# Reading a minibinder's interface with PPIL2

The starting design is an 88-residue helical minibinder that rests two helices and a loop against the cyclophilin-type domain of human PPIL2. Every structure and outcome here comes from a computer prediction, and none has been measured at the bench.

Target sequence: KKGYVRLHTNKGDLNLELHCDLTPKTCENFIRLCKKHYYDGTIFHRSIRNFVIQGGDPTGTGTGGESYWGKPFKDEFRPNLSHTGRGILSMANSGPNSNRSQFFITFRSCAYLDKKHTIFGRVVGGFDVLTAMENVESDPKTDRPKEEIRIDATTV

Starting binder: MRNLDDMTDDELEELAARMYRRLMTYPDPFSGAKGKAYTNAVLEAFASNPDYQERLEEFARDFGDDPEKRELTALFLQLLERYRREKR

The predicted pose of the binder on its target:
Amino acid sequence: KKGYVRLHTNKGDLNLELHCDLTPKTCENFIRLCKKHYYDGTIFHRSIRNFVIQGGDPTGTGTGGESYWGKPFKDEFRPNLSHTGRGILSMANSGPNSNRSQFFITFRSCAYLDKKHTIFGRVVGGFDVLTAMENVESDPKTDRPKEEIRIDATTV
Amino acid sequence: MRNLDDMTDDELEELAARMYRRLMTYPDPFSGAKGKAYTNAVLEAFASNPDYQERLEEFARDFGDDPEKRELTALFLQLLERYRREKR
Repeated sequence: KKGYVRLHTNKGDLNLELHCDLTPKTCENFIRLCKKHYYDGTIFHRSIRNFVIQGGDPTGTGTGGESYWGKPFKDEFRPNLSHTGRGILSMANSGPNSNRSQFFITFRSCAYLDKKHTIFGRVVGGFDVLTAMENVESDPKTDRPKEEIRIDATTV
Repeated sequence: MRNLDDMTDDELEELAARMYRRLMTYPDPFSGAKGKAYTNAVLEAFASNPDYQERLEEFARDFGDDPEKRELTALFLQLLERYRREKR
């Protein structure tokens, strides 16, 4: 019912628990992209201290990425899932029902994102790695980490 | 807001960009514009789009004790109100 994925980053491993039982299409997208090595070599292109770190765009620009199916897919909002706390795994988007490949992980509560972004998992291990990622300084104009934070591989 | 009249066009552009980045997860569709054109495009989006307005309202109600967030919100709301008045 829950899925598990490990992100092997150049800062260490993040262990993710996925809500496959609650957000099945979103989790399928993420798992299948991992299995086809879609995220290998991608960066976290946007990081804002006390907010989120975002990645999953093979172009590294913030404008790219495709879903496993090659087209955007619907939001899967659940009333029992909230962007409360650190380590919430959620989908980035460009509006309603525009999920593709980009995702973010919260550094702190962001409840104002509830019902706007599909929460599909959480960090269950590697909070020291998440802190190391947050501590990388970002360009204040672009929020791009000054030192690359990269996913080297994923394990499903 | 006390500091809007002292802000340059570049500072107003950065204020608008910072607010957008805290509310949205993809680069805005106005990123090719610069200066006042960019600022007005962001302000028009918030003036006319109910989804953007809802996001801003919920952001402004956030319970955290974050003075930087509060200042950003207060300045942007004043800029948006000024934009609405001038547009009419």

On the binder's first helix, R21 forms a salt bridge with target D143. The following loop sets T25 among target A92, F104 and H117, with binder Y26 and P27 lying along nearby target loops. The third helix meets target Y112 and K116. This design is the current lead until a variant scores above it.

## 1. R21->D + E58->N

What happens when R21->D + E58->N reverses a charge on helix 1 and removes one from helix 3? The variant scores far below the current lead. Binder R21 ordinarily pairs with target D143 and hydrogen-bonds to the backbone of P140 and K141, while binder E58 touches target Y112. An aspartate could be repelled by D143, but the variant cannot be placed reliably enough to check.

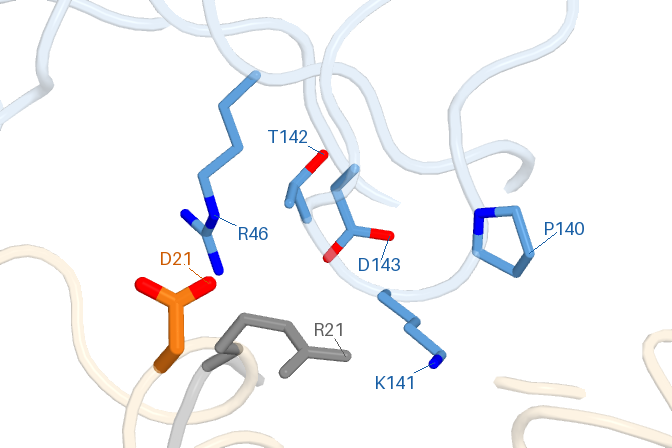
R21->D near target R46, P140, K141 and D143, with the old side chain gray, the new one orange and target residues blue. Each close-up shows one of several predicted models, with close polar atoms joined by dashes; some don't hold up in repeat predictions, and the text doesn't count them.

## 2. T25->I + L56->F

Does more hydrophobic bulk, through T25->I + L56->F, help? It is predicted to weaken binding. Isoleucine in the loop adds contacts with target F51 and L113, but the backbone hydrogen bond to target Q54 goes, as does binder Y26's bond to target Q102. The loop may be shifting to make room. Binder position 56 makes no lasting contact with either side chain.

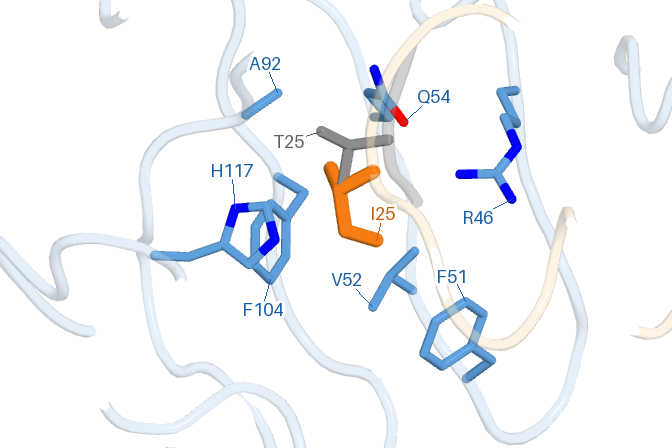
T25->I among target F51, Q54, F104 and H117.

## 3. Y26->A + D51->E

How much changes when Y26->A + D51->E removes a ring and lengthens an acid? The variant scores level with the current lead, which stays. Alanine keeps only target S94 from the tyrosine's broad footprint, and binder position 51 loses its salt bridge to target K116. Neither the ring nor that bridge seems essential here.

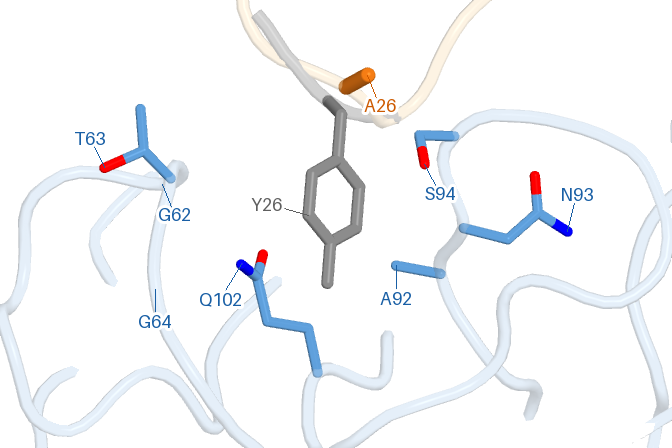
Y26->A beside target A92, N93, S94 and Q102.

## 4. T25->I + Y26->L

What about adjacent aliphatic side chains in the loop, T25->I + Y26->L? The pair is computed to be unfavorable. Binder I25 reaches target F51 and L113, and binder L26 lies against target N93 and S94. Farther away, binder R21 loses its hydrogen bonds to target P140 and K141, suggesting that changes in the loop disturb helix 1.

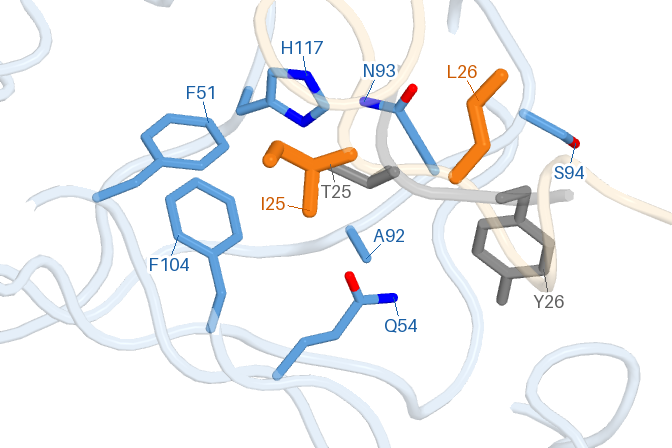
T25->I + Y26->L with target F51, N93, S94 and F104.

## 5. T25->V + P27->L

How does the loop respond to T25->V + P27->L? The result is a large predicted loss, with no dependable bound arrangement. Valine keeps threonine's shape without its hydroxyl, and leucine replaces a proline that rests on target G62 and T63. Losing proline's rigidity may matter, but the two effects cannot be separated.

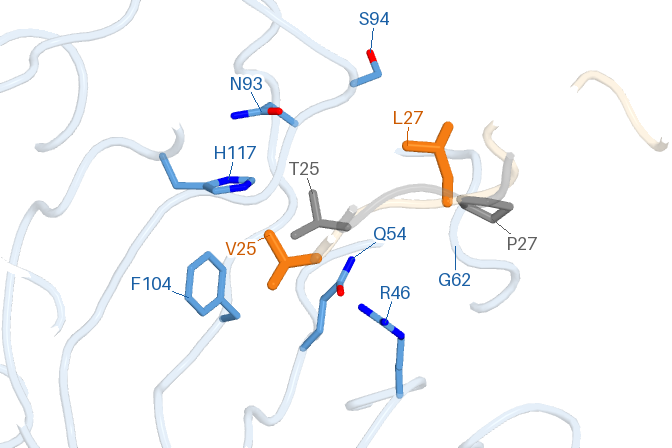
T25->V + P27->L near target Q54, G62, N93 and F104.

## 6. E58->K + K69->F

Where does E58->K + K69->F, on helices 3 and 4, leave the design? It scores far above the current lead and takes its place. Binder K69 has no stable partner, whereas F69 settles against target I48 and N50, plausibly covering exposed nonpolar surface. Binder position 58 touches target Y112 with either charge, and binder R22 gains a salt bridge to target D143. Both edits carry forward.

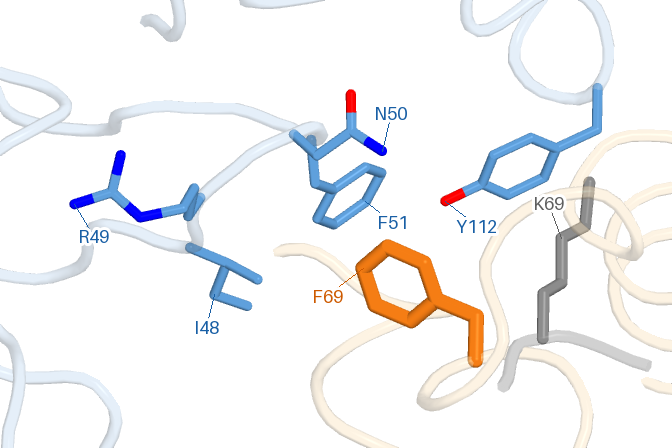
K69->F beside target I48, R49, N50 and F51.

## 7. E14->Q + D65->W

Can E14->Q + D65->W stand in for two acidic residues? The pair is predicted to weaken binding greatly, and the binder's placement becomes uncertain. In the current lead, E14 on helix 1 only grazes target P140 and K141, while loop residue D65 forms a salt bridge with target R108. Trading that bridge for a bulky indole is the likelier cause.

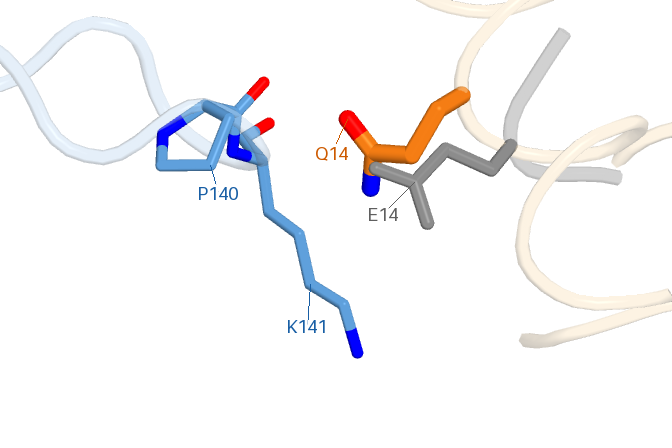
E14->Q near target P140 and K141.

## 8. T25->L + D51->Y

What does T25->L + D51->Y bring? It brings a large predicted loss. Binder L25 contacts target F51, F104, L113 and H117 but lacks threonine's hydrogen bond to the target N93 backbone. On helix 3, Y51 leans on target P96 and K116 in place of a salt bridge. The added nonpolar contact apparently fails to make up for what is displaced.

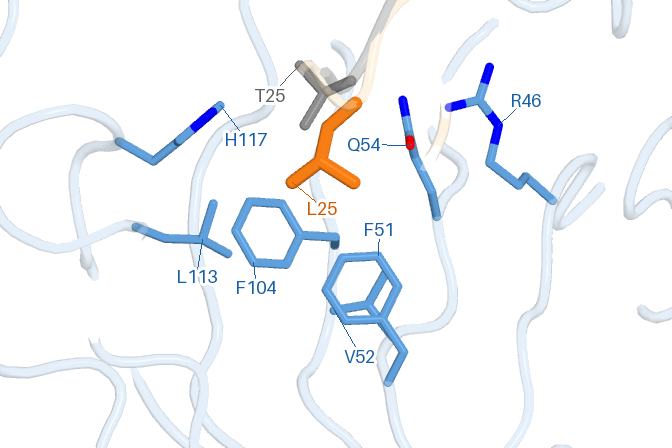
T25->L among target F51, F104, L113 and H117.

## 9. P27->T + D62->Y

Is P27->T + D62->Y, in the loop and helix 3, a useful exchange? It is computed to be strongly unfavorable. Binder Y62 spreads across target S109 through Y112, but binder T27 only brushes the surface that proline covers, and binder R21 loses its bridge to target D143. A new patch of contact may come at the expense of established ones.

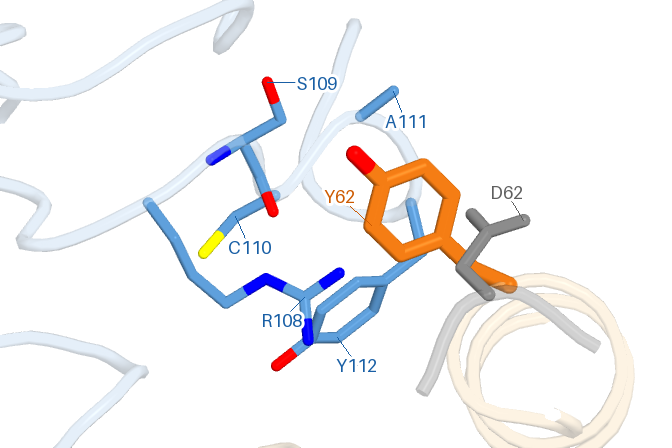
D62->Y alongside target R108 through Y112.

## 10. R21->H + Y26->T

How do the shorter polar residues of R21->H + Y26->T compare? They score far below the current lead. Binder H21 retains hydrogen bonds with target R46 and K141 but forms no bridge to D143, and binder T26 touches only target S94. Since alanine is tolerated at position 26 in trial 3, suspicion falls on losing arginine's reach and charge.

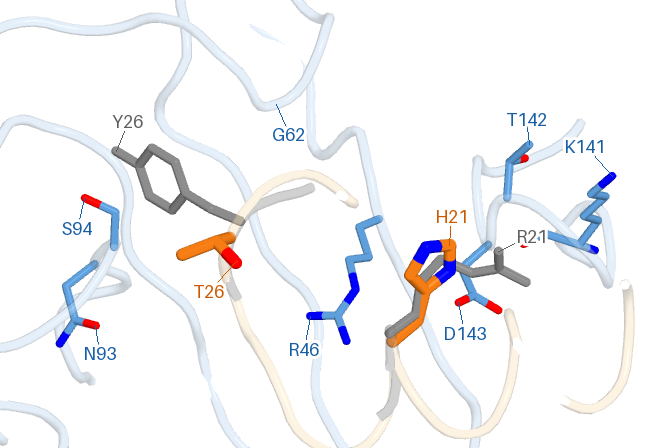
R21->H + Y26->T with target R46, S94, K141 and D143.

## 11. Y26->Q + P27->S

Would a more polar loop, Y26->Q + P27->S, suit this surface? The change is a predicted loss. Glutamine hydrogen-bonds to the target G95 backbone and serine to target S94, yet binder T25 lets go of target Q54 and A92. The new bonds may draw the loop out of its earlier seat.

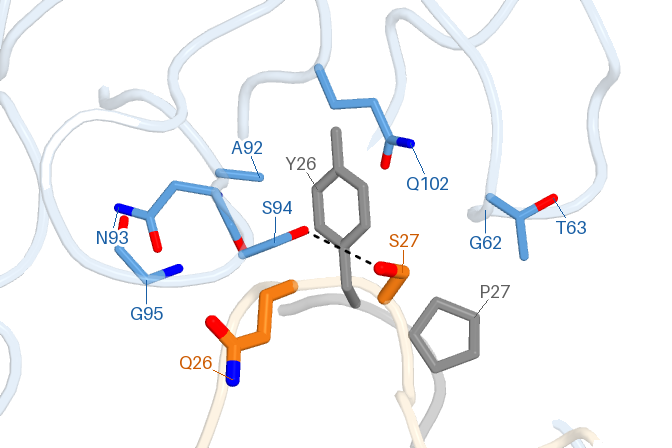
Y26->Q + P27->S near target T63, N93, S94 and G95.

## 12. E14->W + Y26->S

What if E14->W + Y26->S adds an aromatic group to helix 1 and takes one from the loop? Binding is predicted to weaken sharply. Tryptophan replaces a glutamate at the fringe of target P140 and K141, and serine replaces a ring that spans target T63, S94 and Q102. No trustworthy complex emerges, so contacts cannot explain the drop.

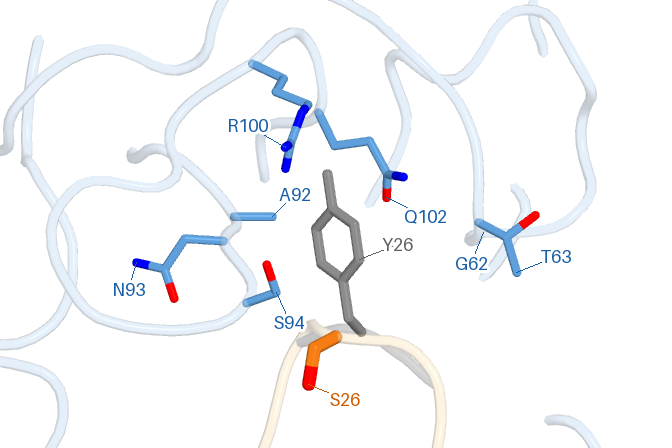
Y26->S beside target T63, N93, S94 and Q102.

## 13. Y26->G + F63->M

How does the binder fare when Y26->G + F63->M removes two rings? It scores below the current lead. Binder G26 makes a backbone hydrogen bond with target N93. On helix 3, methionine keeps target R108 and Y112 but loses phenylalanine's contacts with F51 and C110, suggesting that a broad ring fills this spot better.

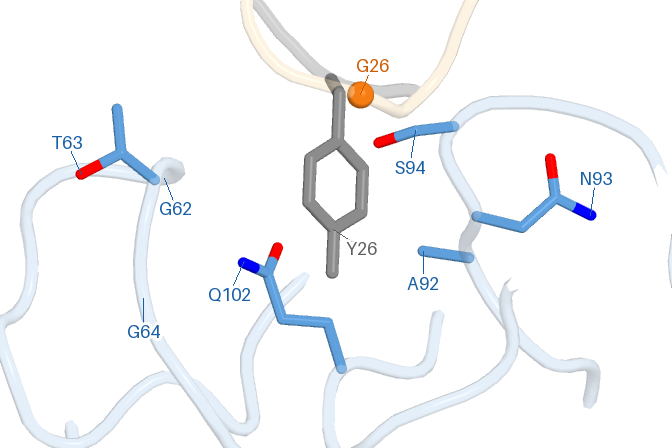
Y26->G near target A92, N93, S94 and Q102.

## 14. E14->I + K58->G

What follows from removing two charges with E14->I + K58->G? There is a slight predicted gain, and this variant becomes the current lead. Binder I14 only skims target K141, and binder G58 gives up most contact with target Y112, whose backbone gains a hydrogen bond with binder D62. These small shifts offer no clear explanation.

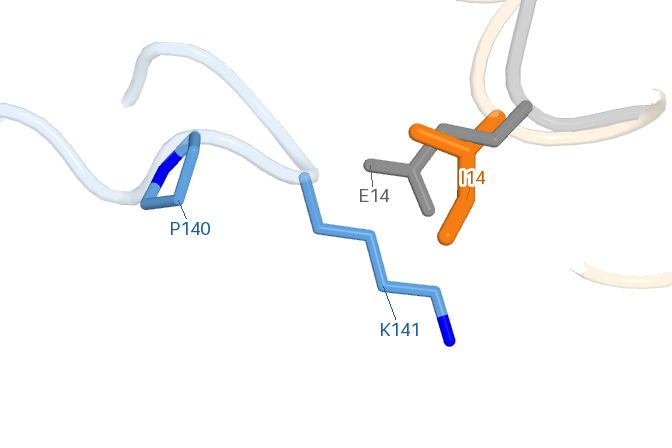
E14->I near target P140 and K141.

## 15. R22->M + F69->H

Are the roughly size-matched swaps R22->M + F69->H equivalent to what they replace? They are computed to be unfavorable. On helix 1, methionine preserves contact with target I48 and F51 but cannot form a salt bridge with D143. On helix 4, the more polar histidine scarcely reaches target I48 and N50. Either loss could account for the result.

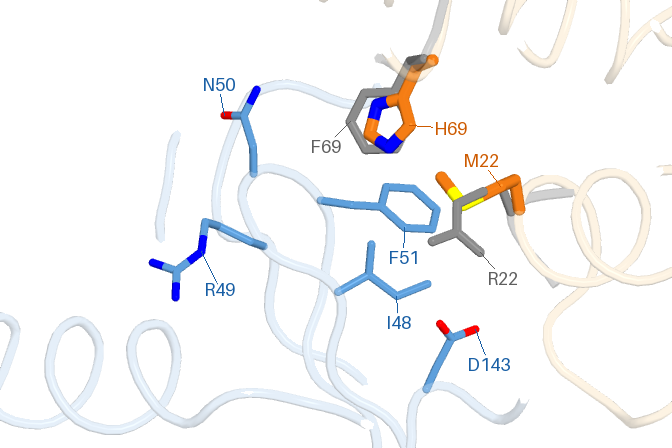
R22->M + F69->H with target I48, N50, F51 and D143.

## 16. L4->V + F69->K

What happens when L4->V + F69->K trims an early loop residue and restores the original lysine? The variant scores far below the current lead. Binder position 4 stays clear of the target. Binder K69 leaves target I48 and N50 and sits near the like charge of target R108, while binder R22 loses target I48 and F51. With trials 6 and 15, this points to phenylalanine as valuable here.

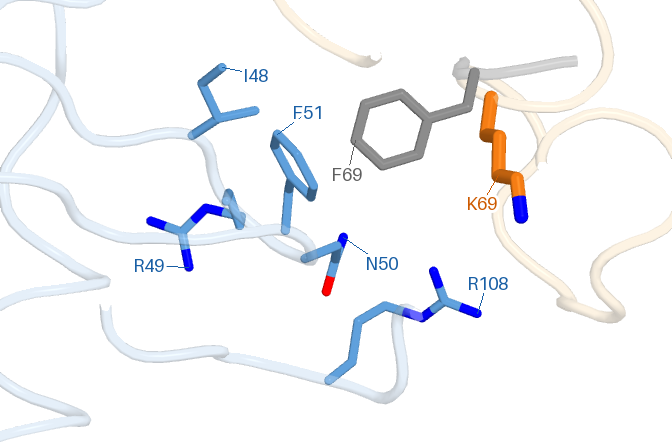
F69->K near target I48, N50 and R108.

## 17. T25->I + Y26->G

How do two familiar edits behave together in T25->I + Y26->G? They are predicted to strengthen binding slightly, and both join the current lead. Binder I25 nestles among target F51, F104, L113 and H117 with a backbone hydrogen bond to N93, while binder G26 makes little contact. Each edit has scored lower with other partners, so glycine's flexibility may help the loop accommodate isoleucine.

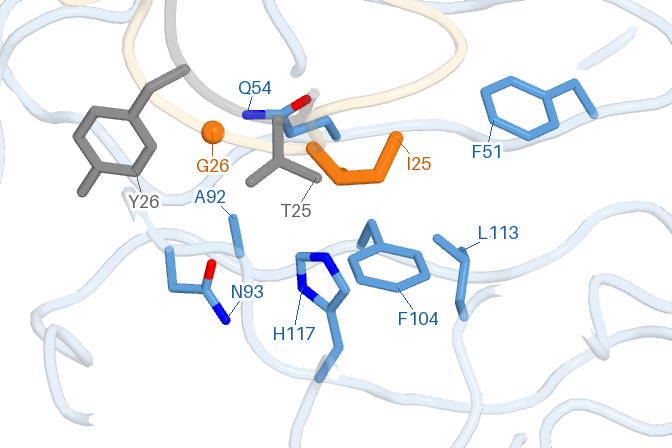
T25->I + Y26->G among target F51, N93, F104, L113 and H117.

## 18. I25->P + R55->Q

Does stiffening the loop and removing a helix 3 charge, with I25->P + R55->Q, tip the balance? The prediction is essentially unchanged, and the current lead stays. Proline keeps the bond to target N93 and the contacts with F104, L113 and H117, though not F51. Glutamine avoids arginine's like-charge approach to target K116 but loses its hydrogen bond to H117, so the effects may cancel.

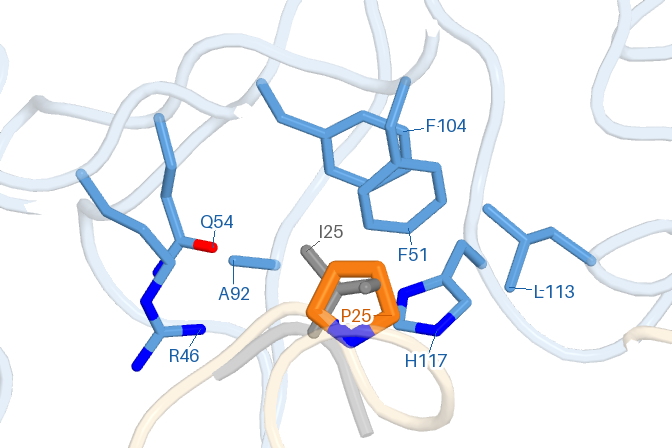
I25->P among target F51, F104, L113 and H117.

## What the target wants

The best design is that of trial 17, which scores far above the start and differs from it by E14->I + T25->I + Y26->G + E58->G + K69->F.

Final binder: MRNLDDMTDDELEILAARMYRRLMIGPDPFSGAKGKAYTNAVLEAFASNPDYQERLEGFARDFGDDPEFRELTALFLQLLERYRREKR

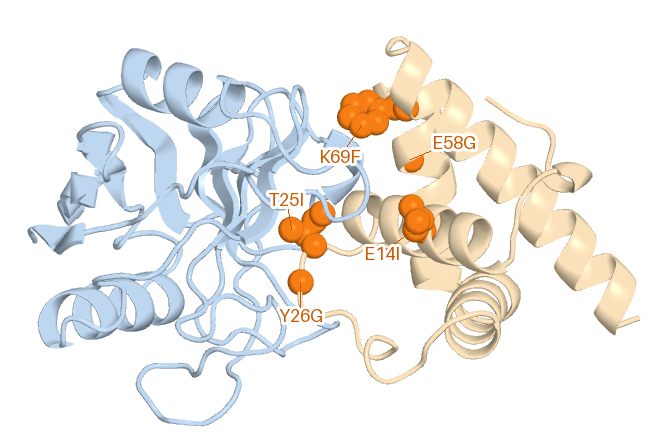
The whole final complex, with the target pale blue, the binder pale orange and side chains that differ from the start as orange spheres.

Because the edits come in pairs, preferences at single positions are inferences. The predictions favor phenylalanine at binder position 69, against target I48 and N50, and at binder position 63, against target F51 and Y112. They also favor matched charges: binder arginines 21 and 22 facing target D143, and binder D65 facing target R108.

In the binder's loop, the hydrophobic pocket around target F104 accepts threonine at position 25, or isoleucine or proline when glycine follows. The ring at binder position 26 can be spared in some combinations, whereas every variant lacking binder P27 scores lower.

The predictions argue against shortening binder R21, placing a polar or positive side chain at position 69, and adding bulk that wins local contact while displacing hydrogen bonds and salt bridges elsewhere.